# Side-chain swaps in a nanobody against an MqsR family toxin

The target is a type II toxin-antitoxin system MqsR family toxin from Hydrogenedentes bacterium.

Target sequence: MEKRRAHYDLARAKHLIRQGAFRVTTVALSCARRDFAITDARRIAEIVLTLSSTQLHKSMTTIADPRVWQDVYHGNVYGIDAYIKIQIANETTVIISFKELEHD

Starting nanobody, numbered sequentially along the chain: QVQLVESGGGLVQVGGSLRLSCVVSGSISSDYILGWYRQAPGKRREMVADIGSSGYPIYAGSVKGRFTISRDNAKKTSYLQMNNVKPEDTGVYYCRLLAGRDYWGQGTQVTVSS

This is the structural model for those sequences.
Amino acid sequence: MEKRRAHYDLARAKHLIRQGAFRVTTVALSCARRDFAITDARRIAEIVLTLSSTQLHKSMTTIADPRVWQDVYHGNVYGIDAYIKIQIANETTVIISFKELEHD
Amino acid sequence: QVQLVESGGGLVQVGGSLRLSCVVSGSISSDYILGWYRQAPGKRREMVADIGSSGYPIYAGSVKGRFTISRDNAKKTSYLQMNNVKPEDTGVYYCRLLAGRDYWGQGTQVTVSS
């Protein structure tokens, strides 16, 4: 399922990051290295702190559990358009995707 | 309107030290990342160091242990302390700010002489 508005409050997601309550998935780390030469999970989380709510693209449910929502932002990182997907789970901001935006 | 003004560039002898500064003017409502990049003639612009809003720095391997990035959030200023400089450190040094988009300074020349 998809919707054109955030499921999670971006300000709350950022607050959790500032408190150290964040996690970057293995896939997001791999893609950040591949596409942006970023290998540090803290730097990835700090880039999320630079996002604006106006950069939201969509929210979508996961394939594995359609009750779980994830918010997709389109950012610009080092001059490259970026696909950044986050959720809040267990009082923790989880950065699910961090990769170059594909323009199709 | 966000502007970045670099200062502190110039000539420095091999093994010497130089401190670069970048002052941010204008209003930024989000957290931002401050960084320093450099470009030698005929080469691509490369990351030297950057520092997030929490004060956590990241360095390129070629400068780690010799350069130190810091920031003063009250002054909206980034500093790059360059110690034990080498000829390969010669280039134009650019201040960079990421706050939803990239902002760049005009650059300051650093020339390392033997």

Every structure and ranking here is a computed prediction, with no binding measurement behind it.

## Round 1: G to L at position 100

Swapping G to L at position 100, in the nanobody's CDR3, makes the design rank far worse. The original glycine only brushes the target's T50, Q55 and N76, and with leucine the complex can no longer be modelled with confidence. Those neighbours are all polar, so a branched, oily side chain may be a poor match. The starting design remains the current lead.

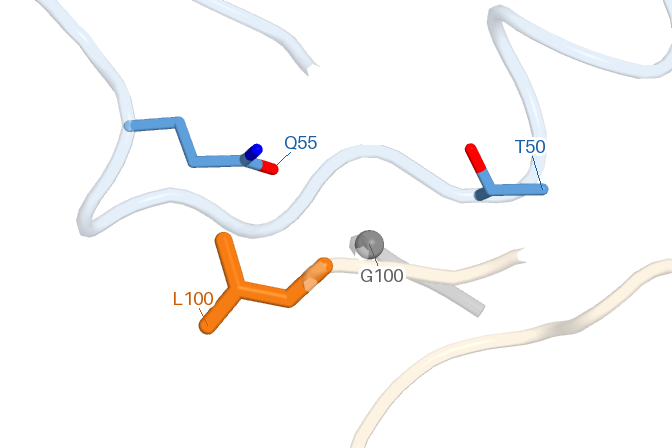
G to L at position 100 near the target's T50 and Q55, with the old side chain in gray, the new one in orange and target residues in blue. These views use one predicted model apiece and draw its polar contacts as dashes; the discussion ignores those that don't recur across predictions.

## Round 2: S to R at position 30, P to A at position 57

This round changes S to R at position 30 in CDR1 and P to A at position 57 in CDR2, and the pair ranks better. S30 only grazed the target's L49 and T50. The much longer arginine lies against T50 and S52 and hydrogen bonds to S52, Q55 and the backbone of T50. Position 57 makes no lasting contact as either residue.

Elsewhere, the nanobody's S54 gains a hydrogen bond to the target's R42, and its G100 forms a backbone-to-backbone bond with N76. The arginine is the more visible change, but replacing proline may also relax CDR2, so the credit cannot be divided. Both swaps go into the current lead.

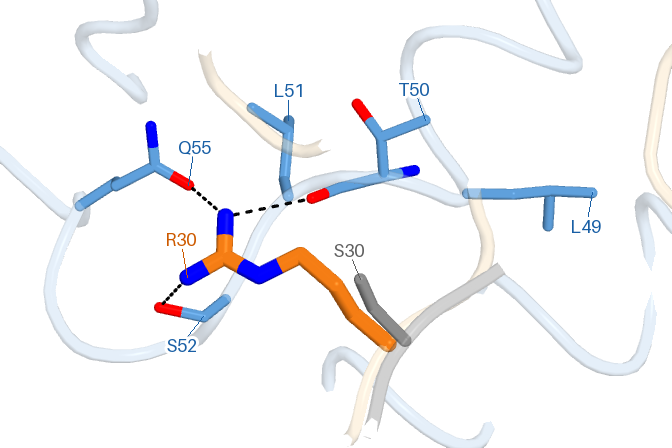
S to R at position 30, with the target's L49, T50, L51, S52 and Q55.

## Round 3: R to G at position 30, Y to I at position 56

With R to G at position 30 and Y to I at position 56, the design ranks worse. Glycine has no side chain to continue R30's bonds to the target's T50, S52 and Q55. In CDR2, Y56 had rested against the target's D40 and R42, hydrogen bonding to D40 and, through its backbone, to R43. Isoleucine offers neither the ring nor the hydroxyl. The variant has no reliable placement on the target, and either swap could be responsible. Neither is kept.

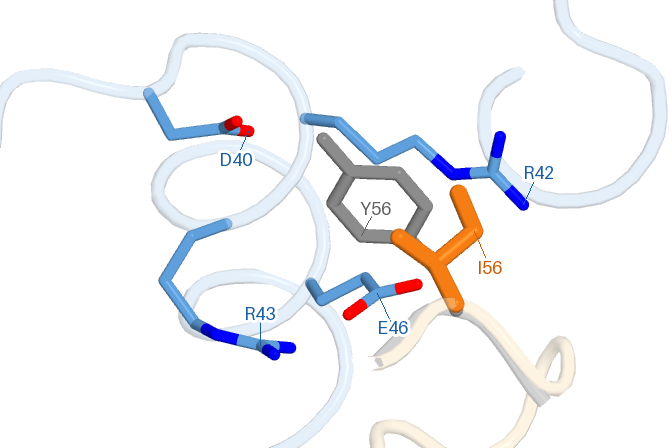
Y to I at position 56, laid onto the earlier design's pose, with the target's D40, R42, R43 and E46.

## Round 4: D to F at position 31, I to E at position 58

Changing D to F at position 31 in CDR1 and I to E at position 58 in CDR2 gives a design that ranks far worse. D31 formed a salt bridge with the target's R18 and leaned on L49, and phenylalanine cannot supply that charge pairing. I58 sat against the target's D40 and R43, where glutamate could meet repulsion as well as attraction. These are only possible causes, since the swaps come together and the modelled complex is too uncertain to read. Both are dropped.

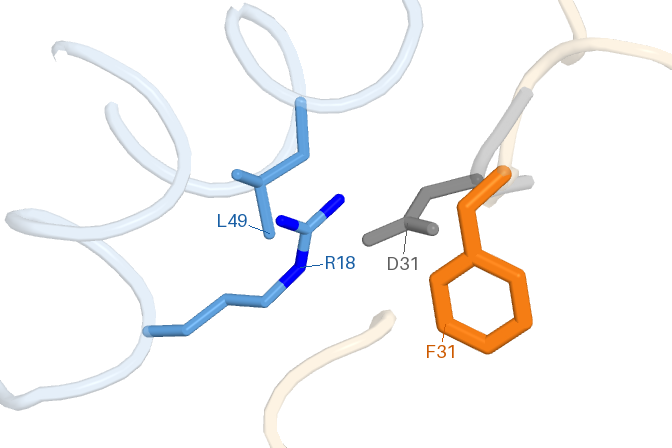
D to F at position 31, laid onto the earlier design's pose, with the target's R18 and L49.

## Round 5: I to R at position 58

The swap of I to R at position 58 ranks better. Isoleucine touched the target's D40 and R43, while arginine stays against R43 and reaches Y78 with a hydrogen bond. This puts positive charges close together, but arginines can stack their flat ends, and the nanobody's D50, already paired with R43, may soften the repulsion.

Nearby, the nanobody's S54 settles against the target's E46 and adds a backbone hydrogen bond to it, and Y56 gains contact with R43. The design gives up the bonds from its R30 to S52 and its S54 to R42, along with L98's contact with I47. The trade is favorable overall, and R58 joins the current lead.

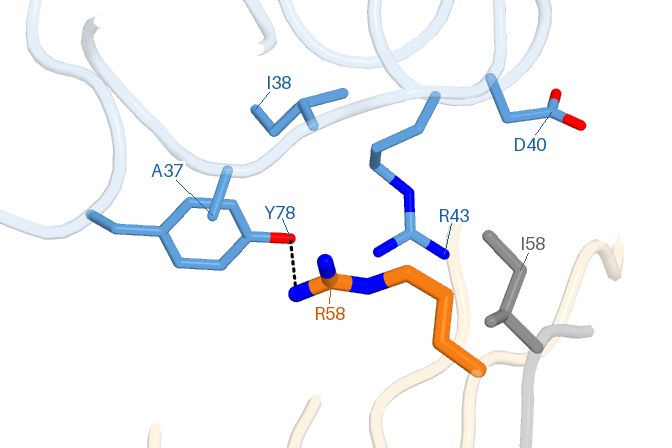
I to R at position 58, with the target's A37, I38, D40, R43 and Y78.

## Round 6: G to Q at position 100

The design ranks better with G to Q at position 100. Like glycine, glutamine only skims the target's T50, Q55 and N76, though it also reaches S52 and T54. The clearer change is further along CDR3, where D102 gains a hydrogen bond to the target's N76.

Glutamine may suit this polar patch better than leucine did in round 1, or it may help position the loop. Its own light contacts do not settle the matter. Q100 is carried forward.

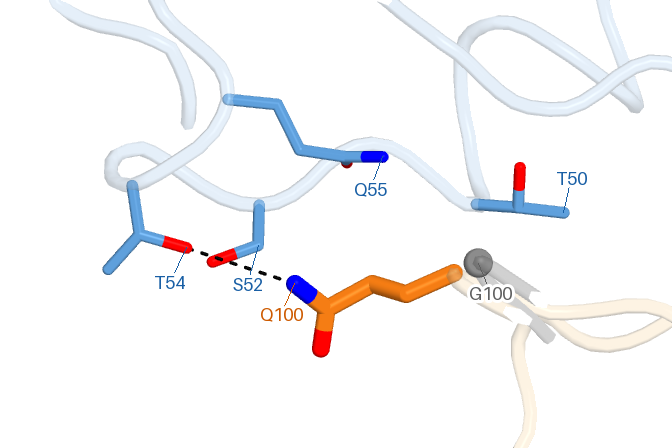
G to Q at position 100, with the target's T50, S52, T54 and Q55.

## Round 7: R to I at position 58, D to T at position 102

Combining R to I at position 58 with D to T at position 102 ranks worse. Isoleucine returns to the target's D40 and R43 and cannot make arginine's bond to Y78. In CDR3, threonine keeps aspartate's hydrogen bonds to the target's N76 and G79 backbone, adding a backbone bond to N76 and contact with Y78.

Among other shifts, the nanobody's D50 loses its bond to Y78, and its S54 loosens against E46 while regaining R42. The CDR2 losses may outweigh what threonine adds. The current lead stands.

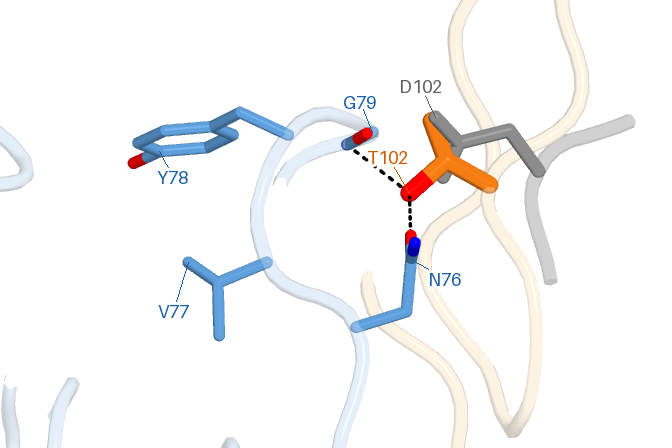
D to T at position 102, with the target's N76, V77, Y78 and G79.

## Round 8: R to I at position 58, A to S at position 99

Pairing R to I at position 58 with A to S at position 99 ranks far worse. Position 99, in CDR3, bonds to the target's N76 through its backbone either way, so serine's hydroxyl adds no visible contact. Position 58 again loses the target's Y78, while the nanobody's S54 loosens against E46 and its Y56 stops nestling against R43. The visible losses are in CDR2, though a cost from serine cannot be excluded. Neither swap stays.

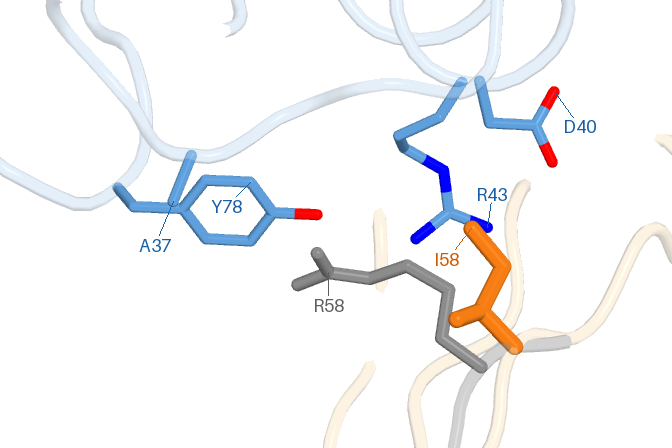
R to I at position 58, with the target's A37, D40, R43 and Y78.

## Round 9: R to L at position 96, D to T at position 102

Two CDR3 swaps, R to L at position 96 and D to T at position 102, leave the design ranking about the same. Leucine keeps R96's contact with the target's Y78 but loses the hydrogen bond to its backbone. T102 now bonds to that backbone, holds on to N76 and G79, and fits against Y78 and G79. The nanobody's framework residue Y37 also meets Y78, while its S54 loosens against E46.

Threonine may be taking over the job that arginine gave up. With no clear gain, the current lead is unchanged.

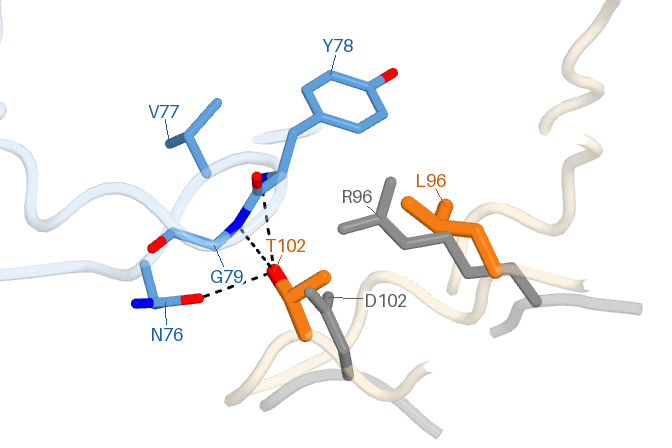
D to T at position 102 and R to L at position 96, with the target's N76, V77, Y78 and G79.

## Round 10: R to L at position 96

On its own, R to L at position 96 ranks far worse. Leucine still touches the target's Y78, but nothing replaces the bond to its backbone. The nanobody's D102 also loses N76, and its S54 loosens against E46. This supports the idea that T102 compensated in round 9, and suggests that nonpolar contact alone is not enough here. R96 stays.

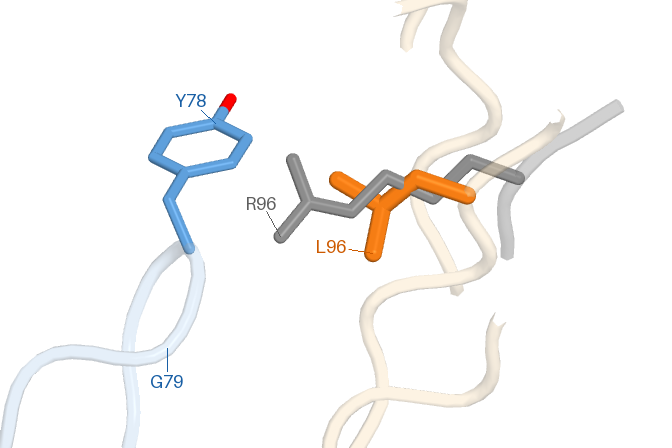
R to L at position 96, with the target's Y78 and G79.

## Round 11: R to I at position 58, R to L at position 96

Making both R to I at position 58 and R to L at position 96 sends the design to a far worse rank. Both arginines lay against the target's Y78 and hydrogen bonded to it, R96 by way of the tyrosine's backbone. Neither replacement side chain can form such bonds, which plausibly explains why no trustworthy binding arrangement is predicted. The current lead keeps both arginines.

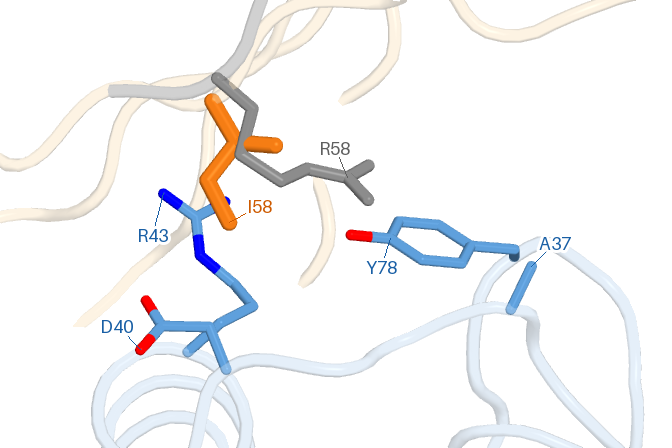
R to I at position 58, with the target's A37, D40, R43 and Y78.

## Round 12: D to T at position 102

Taken alone, D to T at position 102 ranks far worse. Threonine preserves the hydrogen bonds to the target's N76 and G79 backbone, but the extra contacts seen in round 9 do not appear. The nanobody's D50 loses Y78 and its S54 loosens against E46, although I33 and Y56 gain contact with that glutamate.

The local contacts do not explain so large a drop. With round 10, this shows that swaps that are costly separately can be neutral together. D102 is retained.

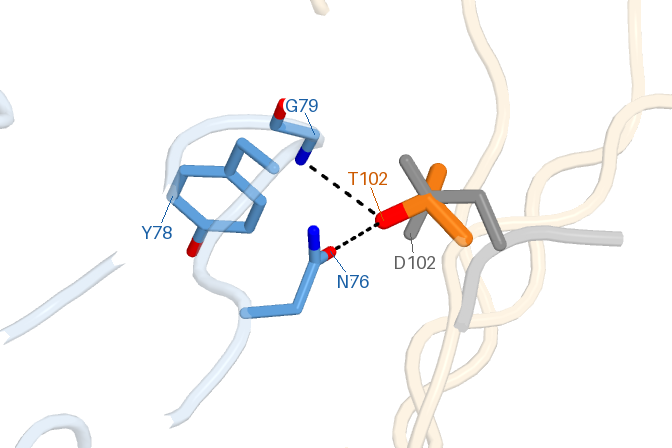
D to T at position 102, with the target's N76, Y78 and G79.

## Round 13: R to I at position 58

Reverting R to I at position 58, with nothing else changed, ranks far worse. Isoleucine lies against the target's D40 and R43 without reaching Y78. The nanobody's I33 gains contact with E46, but the close fit of its S54 to E46 and its Y56 to R43 disappears, reversing gains from round 5. Arginine therefore seems to help seat CDR2 as a whole, and it stays. This swap alone could account for the drop in round 8.

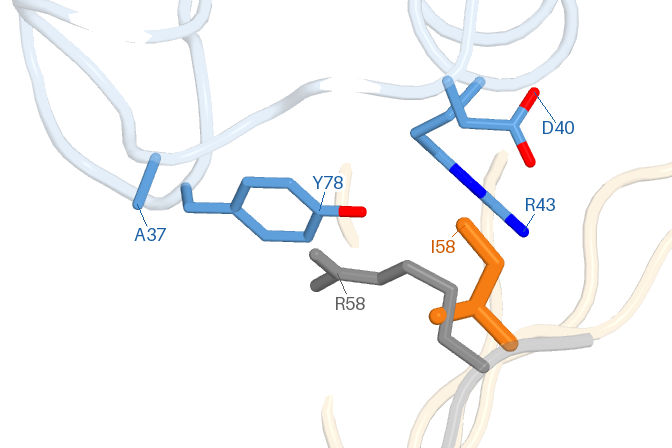
R to I at position 58, with the target's A37, D40, R43 and Y78.

## Round 14: S to D at position 54

A swap of S to D at position 54, in CDR2, ranks far worse. Serine sat tightly against the target's E46, hydrogen bonding through both side chain and backbone. The variant yields no dependable model of the complex. A likely reason is that aspartate replaces a hydrogen bond donor with a negative charge right beside the glutamate. The current lead keeps its serine.

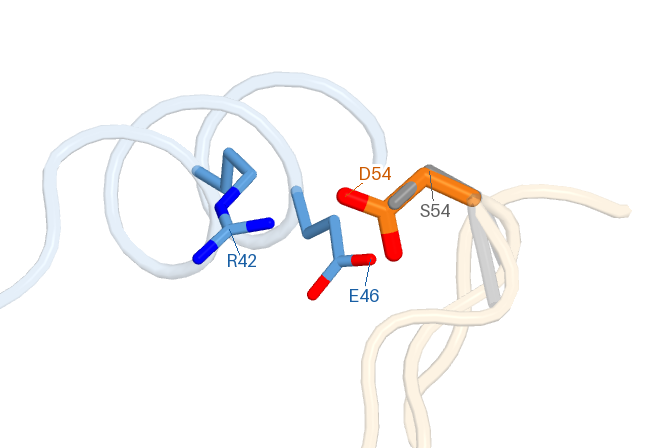
S to D at position 54, laid onto the earlier design's pose, with the target's R42 and E46.

## Round 15: A to Y at position 57

With A to Y at position 57, the ranking is essentially unchanged. Both residues make only glancing contact with the target's R43, and the neighbouring nanobody residue R58 loses its close fit against R43. The large ring apparently finds little to engage, so A57 remains.

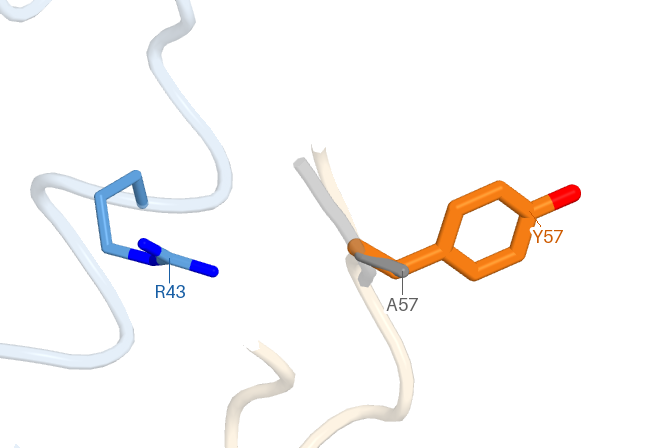
A to Y at position 57, with the target's R43.

## Round 16: Y to F at position 56, D to T at position 102

Together, Y to F at position 56 and D to T at position 102 rank far worse. Phenylalanine keeps tyrosine's contacts with the target's D40 and R42 and its backbone bond to R43, but no longer sits closely against R43. T102 holds N76 and G79 and touches Y78, while the nanobody's R96 loses its bond to the Y78 backbone. The threonine swap was already very costly alone, so the missing tyrosine hydroxyl cannot be singled out. Both swaps are discarded.

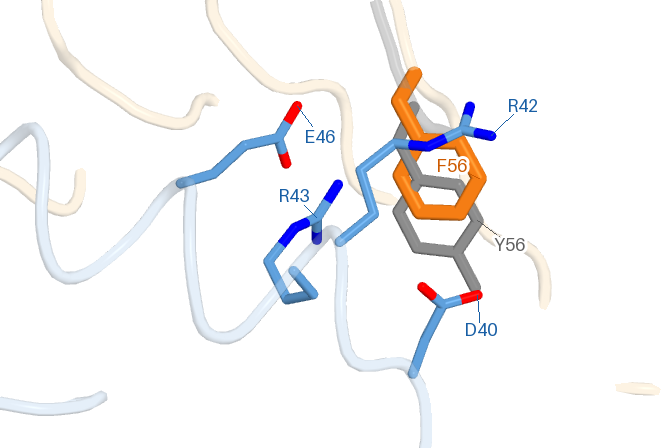
Y to F at position 56, with the target's D40, R42, R43 and E46.

## The resulting design

The best design is the one from round 6, carrying S to R at position 30, P to A at position 57, I to R at position 58 and G to Q at position 100. It ranks far better than the start, and its interface is predicted with confidence.

Final sequence: QVQLVESGGGLVQVGGSLRLSCVVSGSISRDYILGWYRQAPGKRREMVADIGSSGYARYAGSVKGRFTISRDNAKKTSYLQMNNVKPEDTGVYYCRLLAQRDYWGQGTQVTVSS

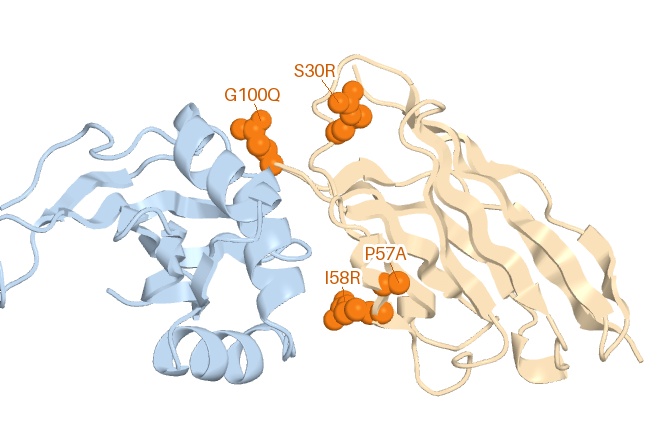
The whole final complex, with the target in pale blue, the nanobody in pale orange and side chains that differ from the start as orange spheres.

## What this target wants from a binder

The predictions favor a binder that holds both the target's helix bearing R42, R43 and E46 and the strand and loop running from N76 to G79. On the helix, the nanobody's D50 supplies an acid for R43, I33 and the ring of Y56 add close contact, and S54 offers E46 a small, neutral hydrogen bond donor. The nanobody's D31 pairs with the target's R18 on another helix.

Around the target's Y78, the models favor long side chains that can both lie against it and hydrogen bond, namely the nanobody's R58 and R96, supported by L98. The backbone of the nanobody's A99 holds N76, and D102 bonds to N76 and G79. At the edge, polar glutamine is favored at position 100, arginine at position 30 helps at least in combination with A57, and position 57 accepts alanine or tyrosine.

The predictions argue against an acid at position 54, leucine at position 100 and isoleucine at position 58. Leucine at position 96 and threonine at position 102 are each costly alone and only break even together, so swaps around the target's Y78 are best judged in combination.